Student: The target is a bacterial stabilization protein, with this sequence: MKLRYTLPALADLDSILTYVAEASPRGAARVQQRIQHVIDLLLTHPEIGLRTDDPDIRRLTTTPYPFLVFYEIGNEEIIIHAIRHGARDPGGMPGSHGSI

The starting design is a minibinder of 67 residues: SPSSVLFKSKNRFEALYDLRKKNSGLSDEEIVRRFLKRNGYDIDDSPEGQQMLKIMISIFKRFLALQ

Predicted starting complex, target first:
């Protein structure tokens, strides 16, 4: 299984780690390690994420951290589309909180 | 494609560490350019290409700090 990051997903990762590092350099290291671990799980267990309103997109939480990894299962590859903070973007969680 | 980076079988950010080890005289930018080219991303002078390069250098420096 191959791994692909979109440019927006790489920008999201950089922004998250920069933001966390401003408050806690050690916290940024732990977040980085957890995100890498979660993405490694996707390479061996691609279906563990929850489906979104987009039939091609799944999401997986970086528990215990509030970041969501949005990804696609392509032909022999995992495509990382976005990494978002769940509490900062409640409306950015497709389908799970669509009530207003 | 200029909008994505493919990570092959050792394609996680660990491949950047390997390139650093084998090429200790190269700058972080040169390491990142080699990584991207090996993974099918030829950096050009476009704003998107330069944004990709800048983002990847920033990520690489942060991942190096974990080592």
């Amino acid at each position: 299984m191959k791994l692909r990051y979109t440019l927006p997903a790489l920008a999201d990762l950089d922004s998250i780690l920069t933001y966390v590092a401003e408050a806690s350099p050690r916290g940024a290291a732990r977040v980085q390690q957890r995100i890498q671990h979660v993405i490694d799980l996707l390479l061996t267990h691609p279906e563990i994420g929850l489906r979104t309103d987009d039939p091609d997109i799944r999401r997986l939480t970086t528990t215990p951290y509030p970041f969501l990894v949005f990804y696609e299962i392509g032909n022999e590859e995992i495509i990382i589309h976005a990494i978002r903070h769940g509490a900062r973007d409640p409306g950015g969680m497709p389908g799970s909180h669509g009530s207003i | 494609s200029p909008s994505s980076v493919l990570f092959k079988s050792k394609n996680r950010f660990e491949a950047l560490y390997d390139l650093r080890k084998k090429n200790s005289g190269l700058s972080d930018e040169e390491i990142v350019r080699r990584f991207l080219k090996r993974n099918g991303y030829d950096i050009d002078d476009s704003p998107e290409g330069q944004q990709m390069l800048k983002i990847m250098i920033s990520i690489f420096k942060r991942f190096l700090a974990l080592q």

Where do the two meet?

Tutor: All the structures and binding outcomes we discuss are computed, and none is measured. The binder's strand pairs with a target strand, with backbone hydrogen bonds from binder Ser3, Val5 and Phe7 to target Leu7, Tyr5 and Leu3. From its first helix, Arg12 forms a salt bridge with target Asp40, and Phe13 rests on target Tyr5 and Leu13. Its third helix lies along the target's helices, from Leu7 and Leu10 to Ala29 and Gln32.

Student: The starting design is our incumbent, the best so far. What happens in the first step, Leu6Lys with Phe63Pro?

Tutor: The variant is far inferior by the score, and has no reliable placement on the target. Binder Leu6 lay against target Lys2 and Arg4, which could repel a lysine. Phe63 met target Gln32, and proline may disrupt the third helix there. Either substitution could be responsible.

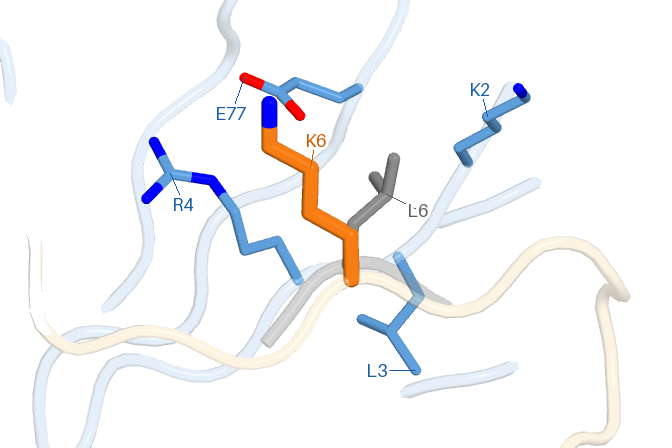
Leu6Lys near target Lys2, Arg4 and Glu77, with the old side chain gray, the new one orange and target residues blue. These views use one predicted model apiece and draw its polar contacts as dashes; the text follows the consensus of the predictions, so the two can differ.

Student: What about Met52Ile, in the third helix?

Tutor: It is expected to be a weaker binder. Methionine reaches target Leu7 and Leu10, while the shorter, branched isoleucine reaches only Leu7. Losing that hydrophobic contact probably costs this design something.

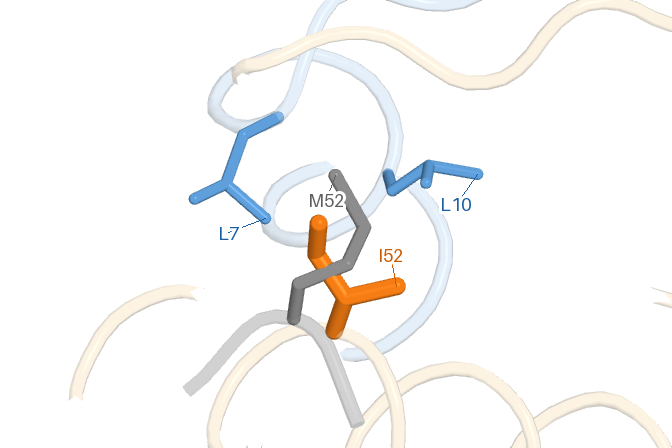
Met52Ile beside target Leu7 and Leu10.

Student: How does Phe13Ile with Leu66Val fare?

Tutor: By the score it is far inferior. Phe13 covered target Tyr5 and Leu13, and Leu66 touched target Ala29, Gln32 and Gln33. Both replacements are smaller and less suited to a helix, which may matter, but the predicted complex is too uncertain to show new contacts.

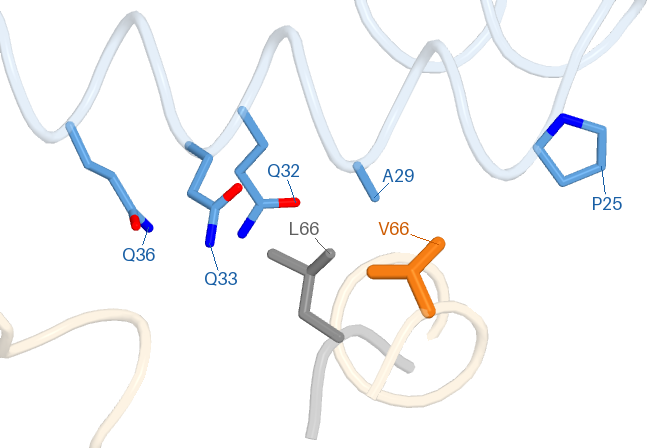
Leu66Val near target Ala29, Gln32 and Gln33.

Student: And Leu6Gln with Phe7Ala, both in the strand?

Tutor: A much weaker binder is expected, with no dependable arrangement of the chains. Alanine removes the ring that lay on target Leu3 and Tyr5, while glutamine changes the surface facing target Lys2 and Arg4. Strand pairing may need this side-chain support, though the two effects cannot be separated.

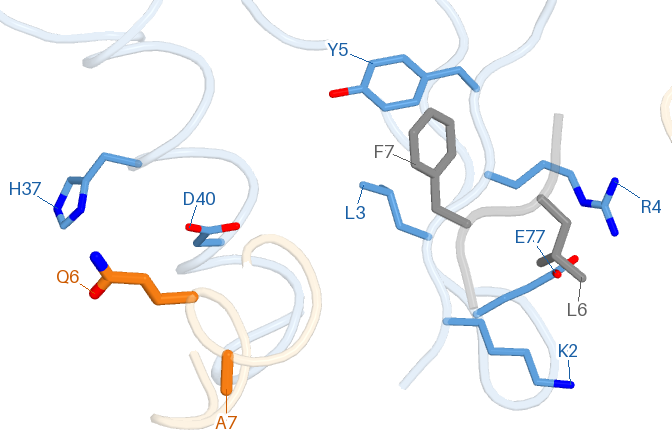
Leu6Gln and Phe7Ala laid onto the earlier design's pose, near target Lys2, Leu3, Arg4 and Tyr5.

Student: What does Leu6Arg do?

Tutor: It is inferior by the score. Arginine gains a salt bridge to target Glu77, but brings its positive charge close to target Lys2 and Arg4, and binder Phe7 loses its side-chain contact with target Leu3. Repulsion and poorer packing seem to outweigh the new bridge.

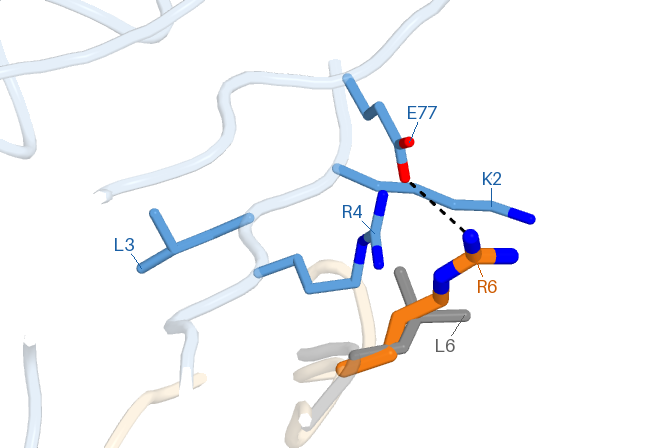
Leu6Arg among target Lys2, Arg4 and Glu77.

Student: How about Ile55Leu, in the third helix?

Tutor: This variant is expected to be a weaker binder. Leucine keeps isoleucine's contacts with target Leu10 and Ala11 and adds Asp14, yet binder Phe13 loses touch with target Tyr5. A different branching pattern may shift the fit elsewhere, even at the same size.

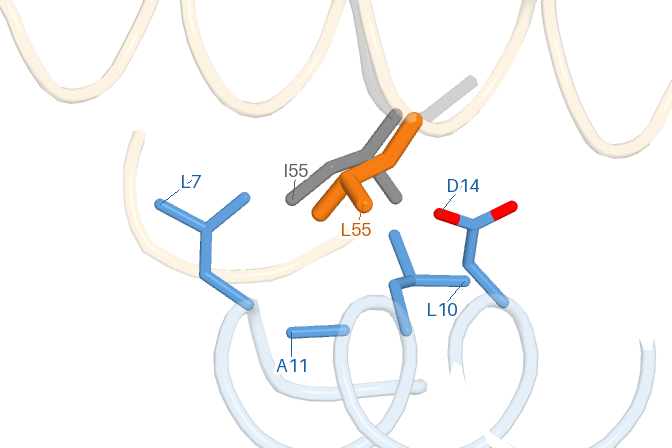
Ile55Leu beside target Leu10, Ala11 and Asp14.

Student: And Gln51Ile, a turn earlier in that helix?

Tutor: That is far inferior by the score. Gln51 only grazed target Leu7, and with isoleucine the binder cannot be placed with confidence. So faint a contact does not explain so large a loss.

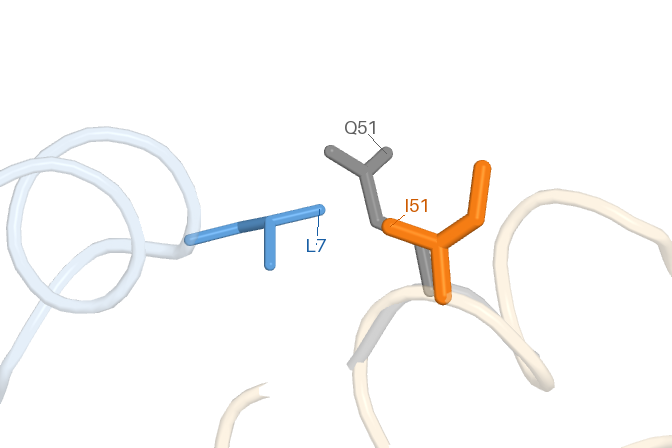
Gln51Ile laid onto the earlier design's pose, next to target Leu7.

Student: What comes of Ser3Pro, in the loop before the strand?

Tutor: It is superior by the score and becomes the incumbent. Proline keeps the backbone hydrogen bond to target Leu7 and also rests its ring against that residue, while binder Pro2 gains contact with target Pro8. Proline restricts backbone motion, so it may hold this loop in a shape that suits the target.

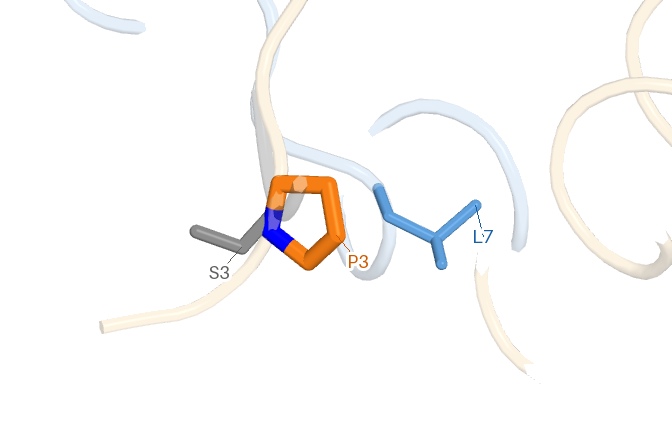
Ser3Pro next to target Leu7.

Student: With Pro3 carried forward, what do Pro2Met and Arg62Tyr give?

Tutor: They give what is expected to be a much weaker binder, with no trustworthy position on the target. Pro2 touched target Pro8, and Arg62 lay along target Leu17 and Thr18, hydrogen bonding to the latter. A looser loop or a poorly fitting aromatic ring could each contribute.

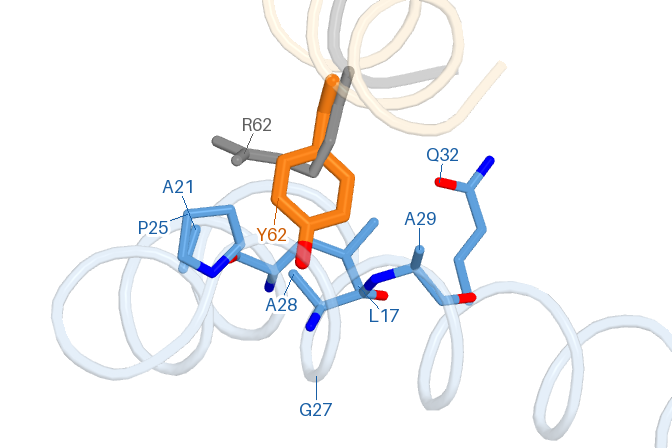
Arg62Tyr laid onto the earlier design's pose, near target Leu17, Ala21 and Ala28.

Student: What about Met52Ile together with Phe63Leu?

Tutor: This is expected to be a stronger binder, and both substitutions enter the incumbent. Ile52 again keeps target Leu7 and gives up Leu10. Leu63 settles against target Gln32, which Phe63 only brushed in the previous incumbent. Elsewhere, binder Val5 picks up target Leu10, Pro2 reaches target Thr6, and Arg62 trades its hydrogen bond to target Thr18 for contact with Ala21. Met52Ile alone was inferior, which hints that Leu63 helps, but that step lacked Pro3, so the gain belongs to the pair.

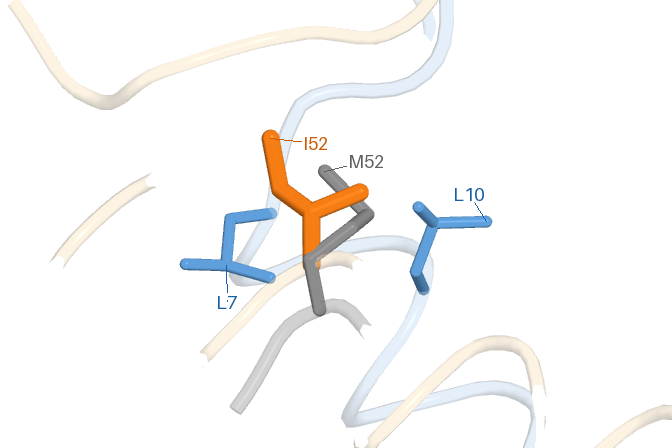
Met52Ile with target Leu7 and Leu10.

Student: How does Leu66Ala do, near the end of the third helix?

Tutor: By the score, it is inferior to the new incumbent. Leucine spans target Pro25, Ala28 and Ala29, whereas alanine meets only Pro25. Binder Phe13 also loses target Tyr5 and Gln36. Despite gains at binder Ile59 and Arg62, this patch of small target residues seems to need a larger partner.

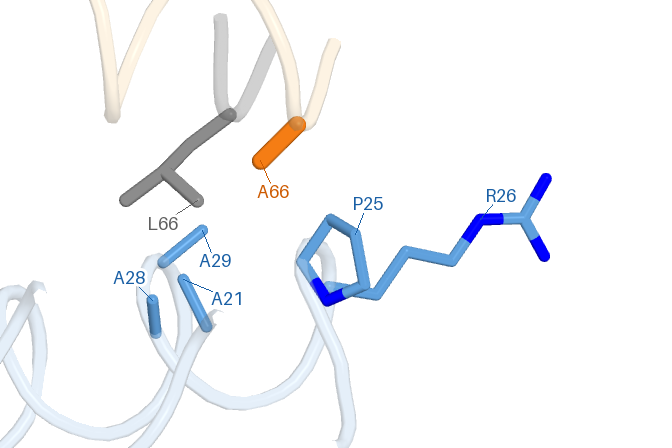
Leu66Ala facing target Pro25, Ala28 and Ala29.

Student: And Ile55Val with Ser58Tyr?

Tutor: The pair is far inferior by the score, and no credible complex emerges. Ile55 covered target Leu7, Leu10 and Ala11, and Ser58 hydrogen bonded to target Asp14. Valine offers less hydrophobic surface, and tyrosine may be too long to keep serine's bond. Either could hurt.

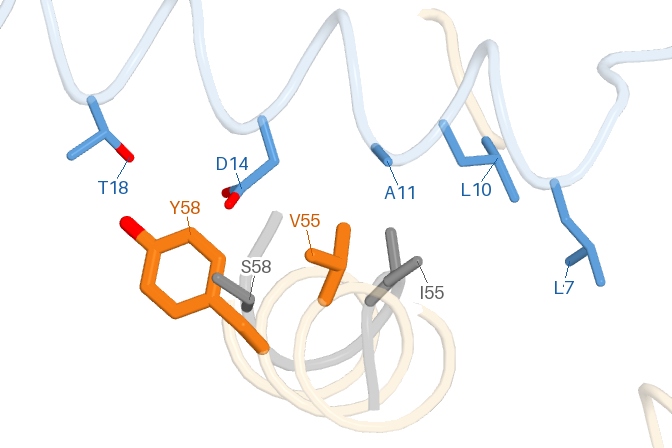
Ile55Val and Ser58Tyr near target Leu7, Leu10, Ala11 and Asp14.

Student: What is the outcome of Phe13Met with Ile52Val?

Tutor: It is expected to be a far weaker binder. Phe13 sat against target Tyr5, Leu13 and Gln36, but methionine only skims target Leu10, Leu13 and Gln36. Val52 retains target Leu7, while binder Pro2 loses target Thr6 and Pro8. The missing ring is a plausible cause, although this step does not isolate it.

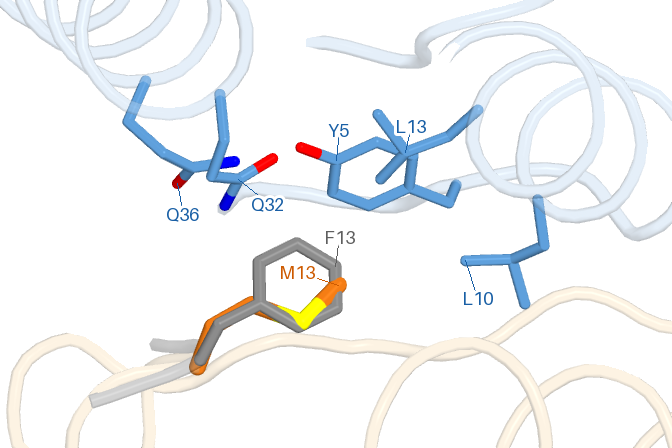
Phe13Met among target Tyr5, Leu10, Leu13 and Gln36.

Student: Back on the strand, what about Leu6Thr?

Tutor: The design is inferior by the score. Threonine touches target Lys2, just as leucine does in the incumbent, but binder Pro2 comes away from target Thr6 and Pro8. Threonine generally suits strands, so the cost may lie in that loop. The local contact does not explain it.

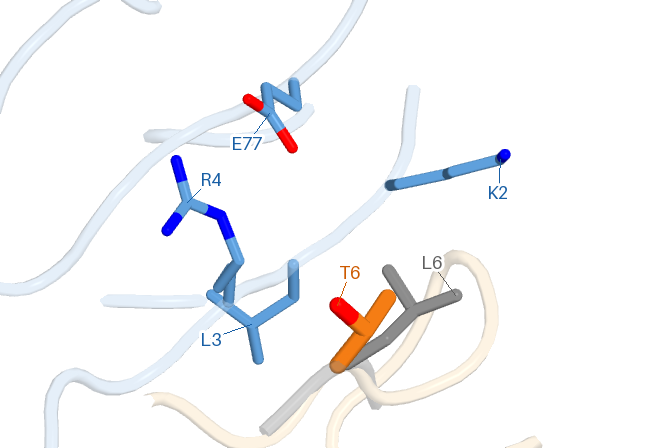
Leu6Thr beside target Lys2 and Arg4.

Student: What if Leu6Thr and Leu66Ala come together?

Tutor: Then a much weaker binder is expected. Thr6 still meets target Lys2, but Ala66 keeps only target Ala29. Binder Pro2 loses its contacts and Phe13 loses target Tyr5, though some new contacts form, including Phe13 with target Gln32. Each substitution was unfavorable alone, and their costs appear to accumulate.

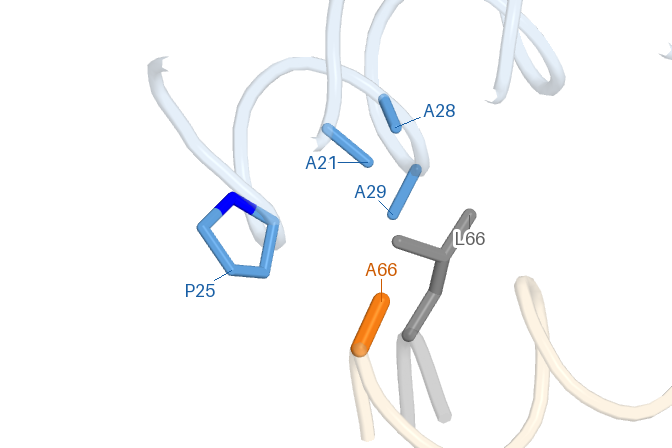
Leu66Ala near target Ala21, Pro25, Ala28 and Ala29.

Student: And Leu6Thr with Arg62Thr?

Tutor: That combination is inferior by the score. Thr62 keeps target Leu17 but falls short of Ala21, which arginine reached. Thr6 stays on target Lys2, and binder Pro2 again loses its contacts. Since Leu6Thr is already inferior alone, the effect of Thr62 is unclear.

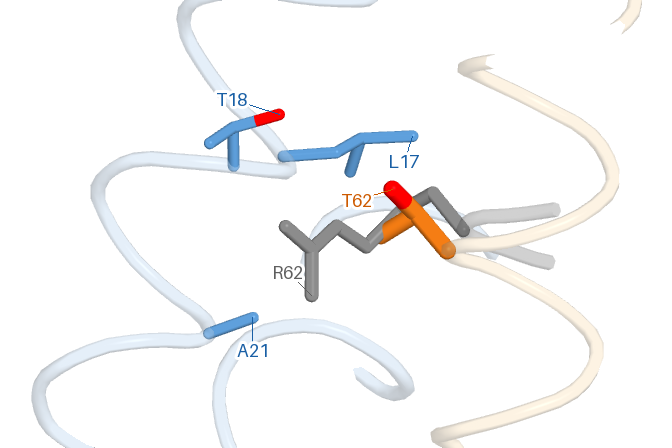
Arg62Thr beside target Leu17, Thr18 and Ala21.

Student: How do Arg12Leu and Arg62Leu fare?

Tutor: The result is expected to be a weaker binder. Arg12 lay on target Leu3 and paired with Asp40, whereas Leu12 does neither and only grazes target Leu13 and Gln36. Leu62 keeps target Leu17 without Ala21, and binder Phe13 loses target Tyr5 and Gln36. Leucine lacks arginine's charge and reach, and either loss may count.

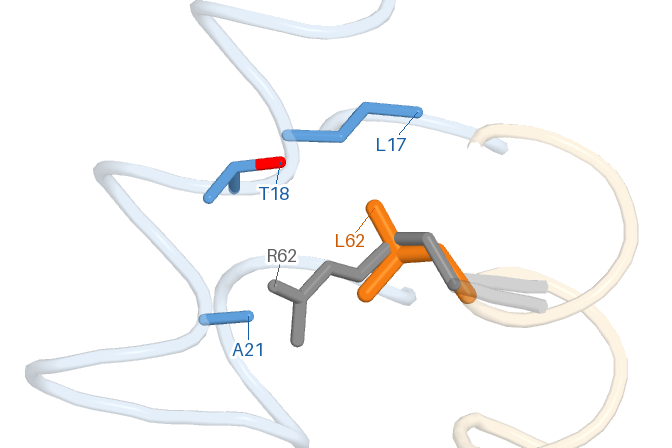
Arg62Leu near target Leu17, Thr18 and Ala21.

Student: What about Arg12Gly with Leu66Ala?

Tutor: By the score this is inferior. Gly12 makes no lasting contact, so the salt bridge to target Asp40 goes, and Ala66 touches only target Ala29. Binder Ile55 also loses target Leu7. Glycine may loosen the first helix, but Leu66Ala is unfavorable by itself, so glycine's share is uncertain.

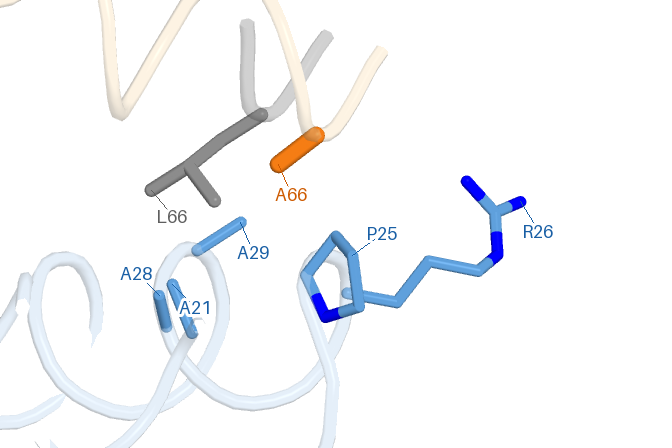
Leu66Ala with target Pro25, Ala28 and Ala29.

Student: Which design is best overall?

Tutor: The incumbent carrying Ser3Pro, Met52Ile and Phe63Leu. It is far superior to the start by the score, and its interface is predicted with confidence. Its sequence is: SPPSVLFKSKNRFEALYDLRKKNSGLSDEEIVRRFLKRNGYDIDDSPEGQQILKIMISIFKRLLALQ

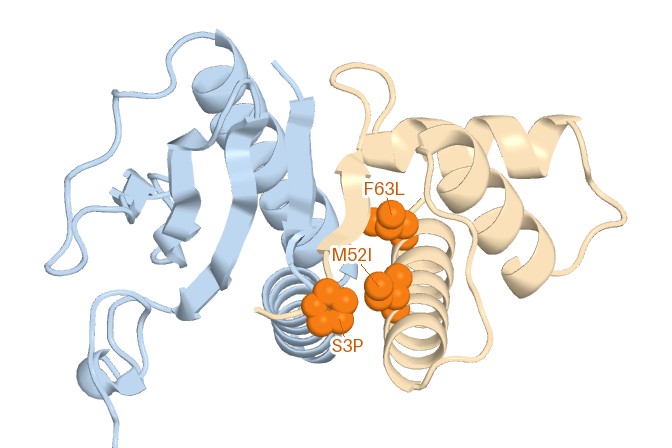
The whole final complex, with the target pale blue, the binder pale orange and the side chains that differ from the start as orange spheres.

Student: So what does this target want from a binder?

Tutor: The predictions favor a strand paired with the target's own, with binder Val5 reaching target Leu10 and Phe7 covering target Leu3 and Tyr5. Ahead of it, prolines at binder positions 2 and 3 fit against target Thr6, Leu7 and Pro8. At position 6, leucine is preferred to threonine or to arginine, whose charge sits near target Lys2 and Arg4.

In the binder's first helix, the favored design has a long, positive Arg12 for target Asp40 and an aromatic Phe13 for target Tyr5 and Leu13, though neither is changed alone in any step.

Along the third helix, the predictions favor hydrophobic Ile52, Ile55, Met56 and Ile59 over the target's Leu7 and Leu10 patch, with a small, polar Ser58 for target Asp14. Beyond them, a long Arg62 spans target Leu17 and Ala21, Leu63 meets target Gln32, and Leu66 covers target Pro25, Ala28 and Ala29. Ile52 is favored only in the company of Leu63 and Pro3.

The predictions argue against shrinking binder Leu66, swapping Ile55 for leucine or putting isoleucine at position 51. Less directly, they also disfavor proline within the third helix and removing the rings of Phe7 and Phe13.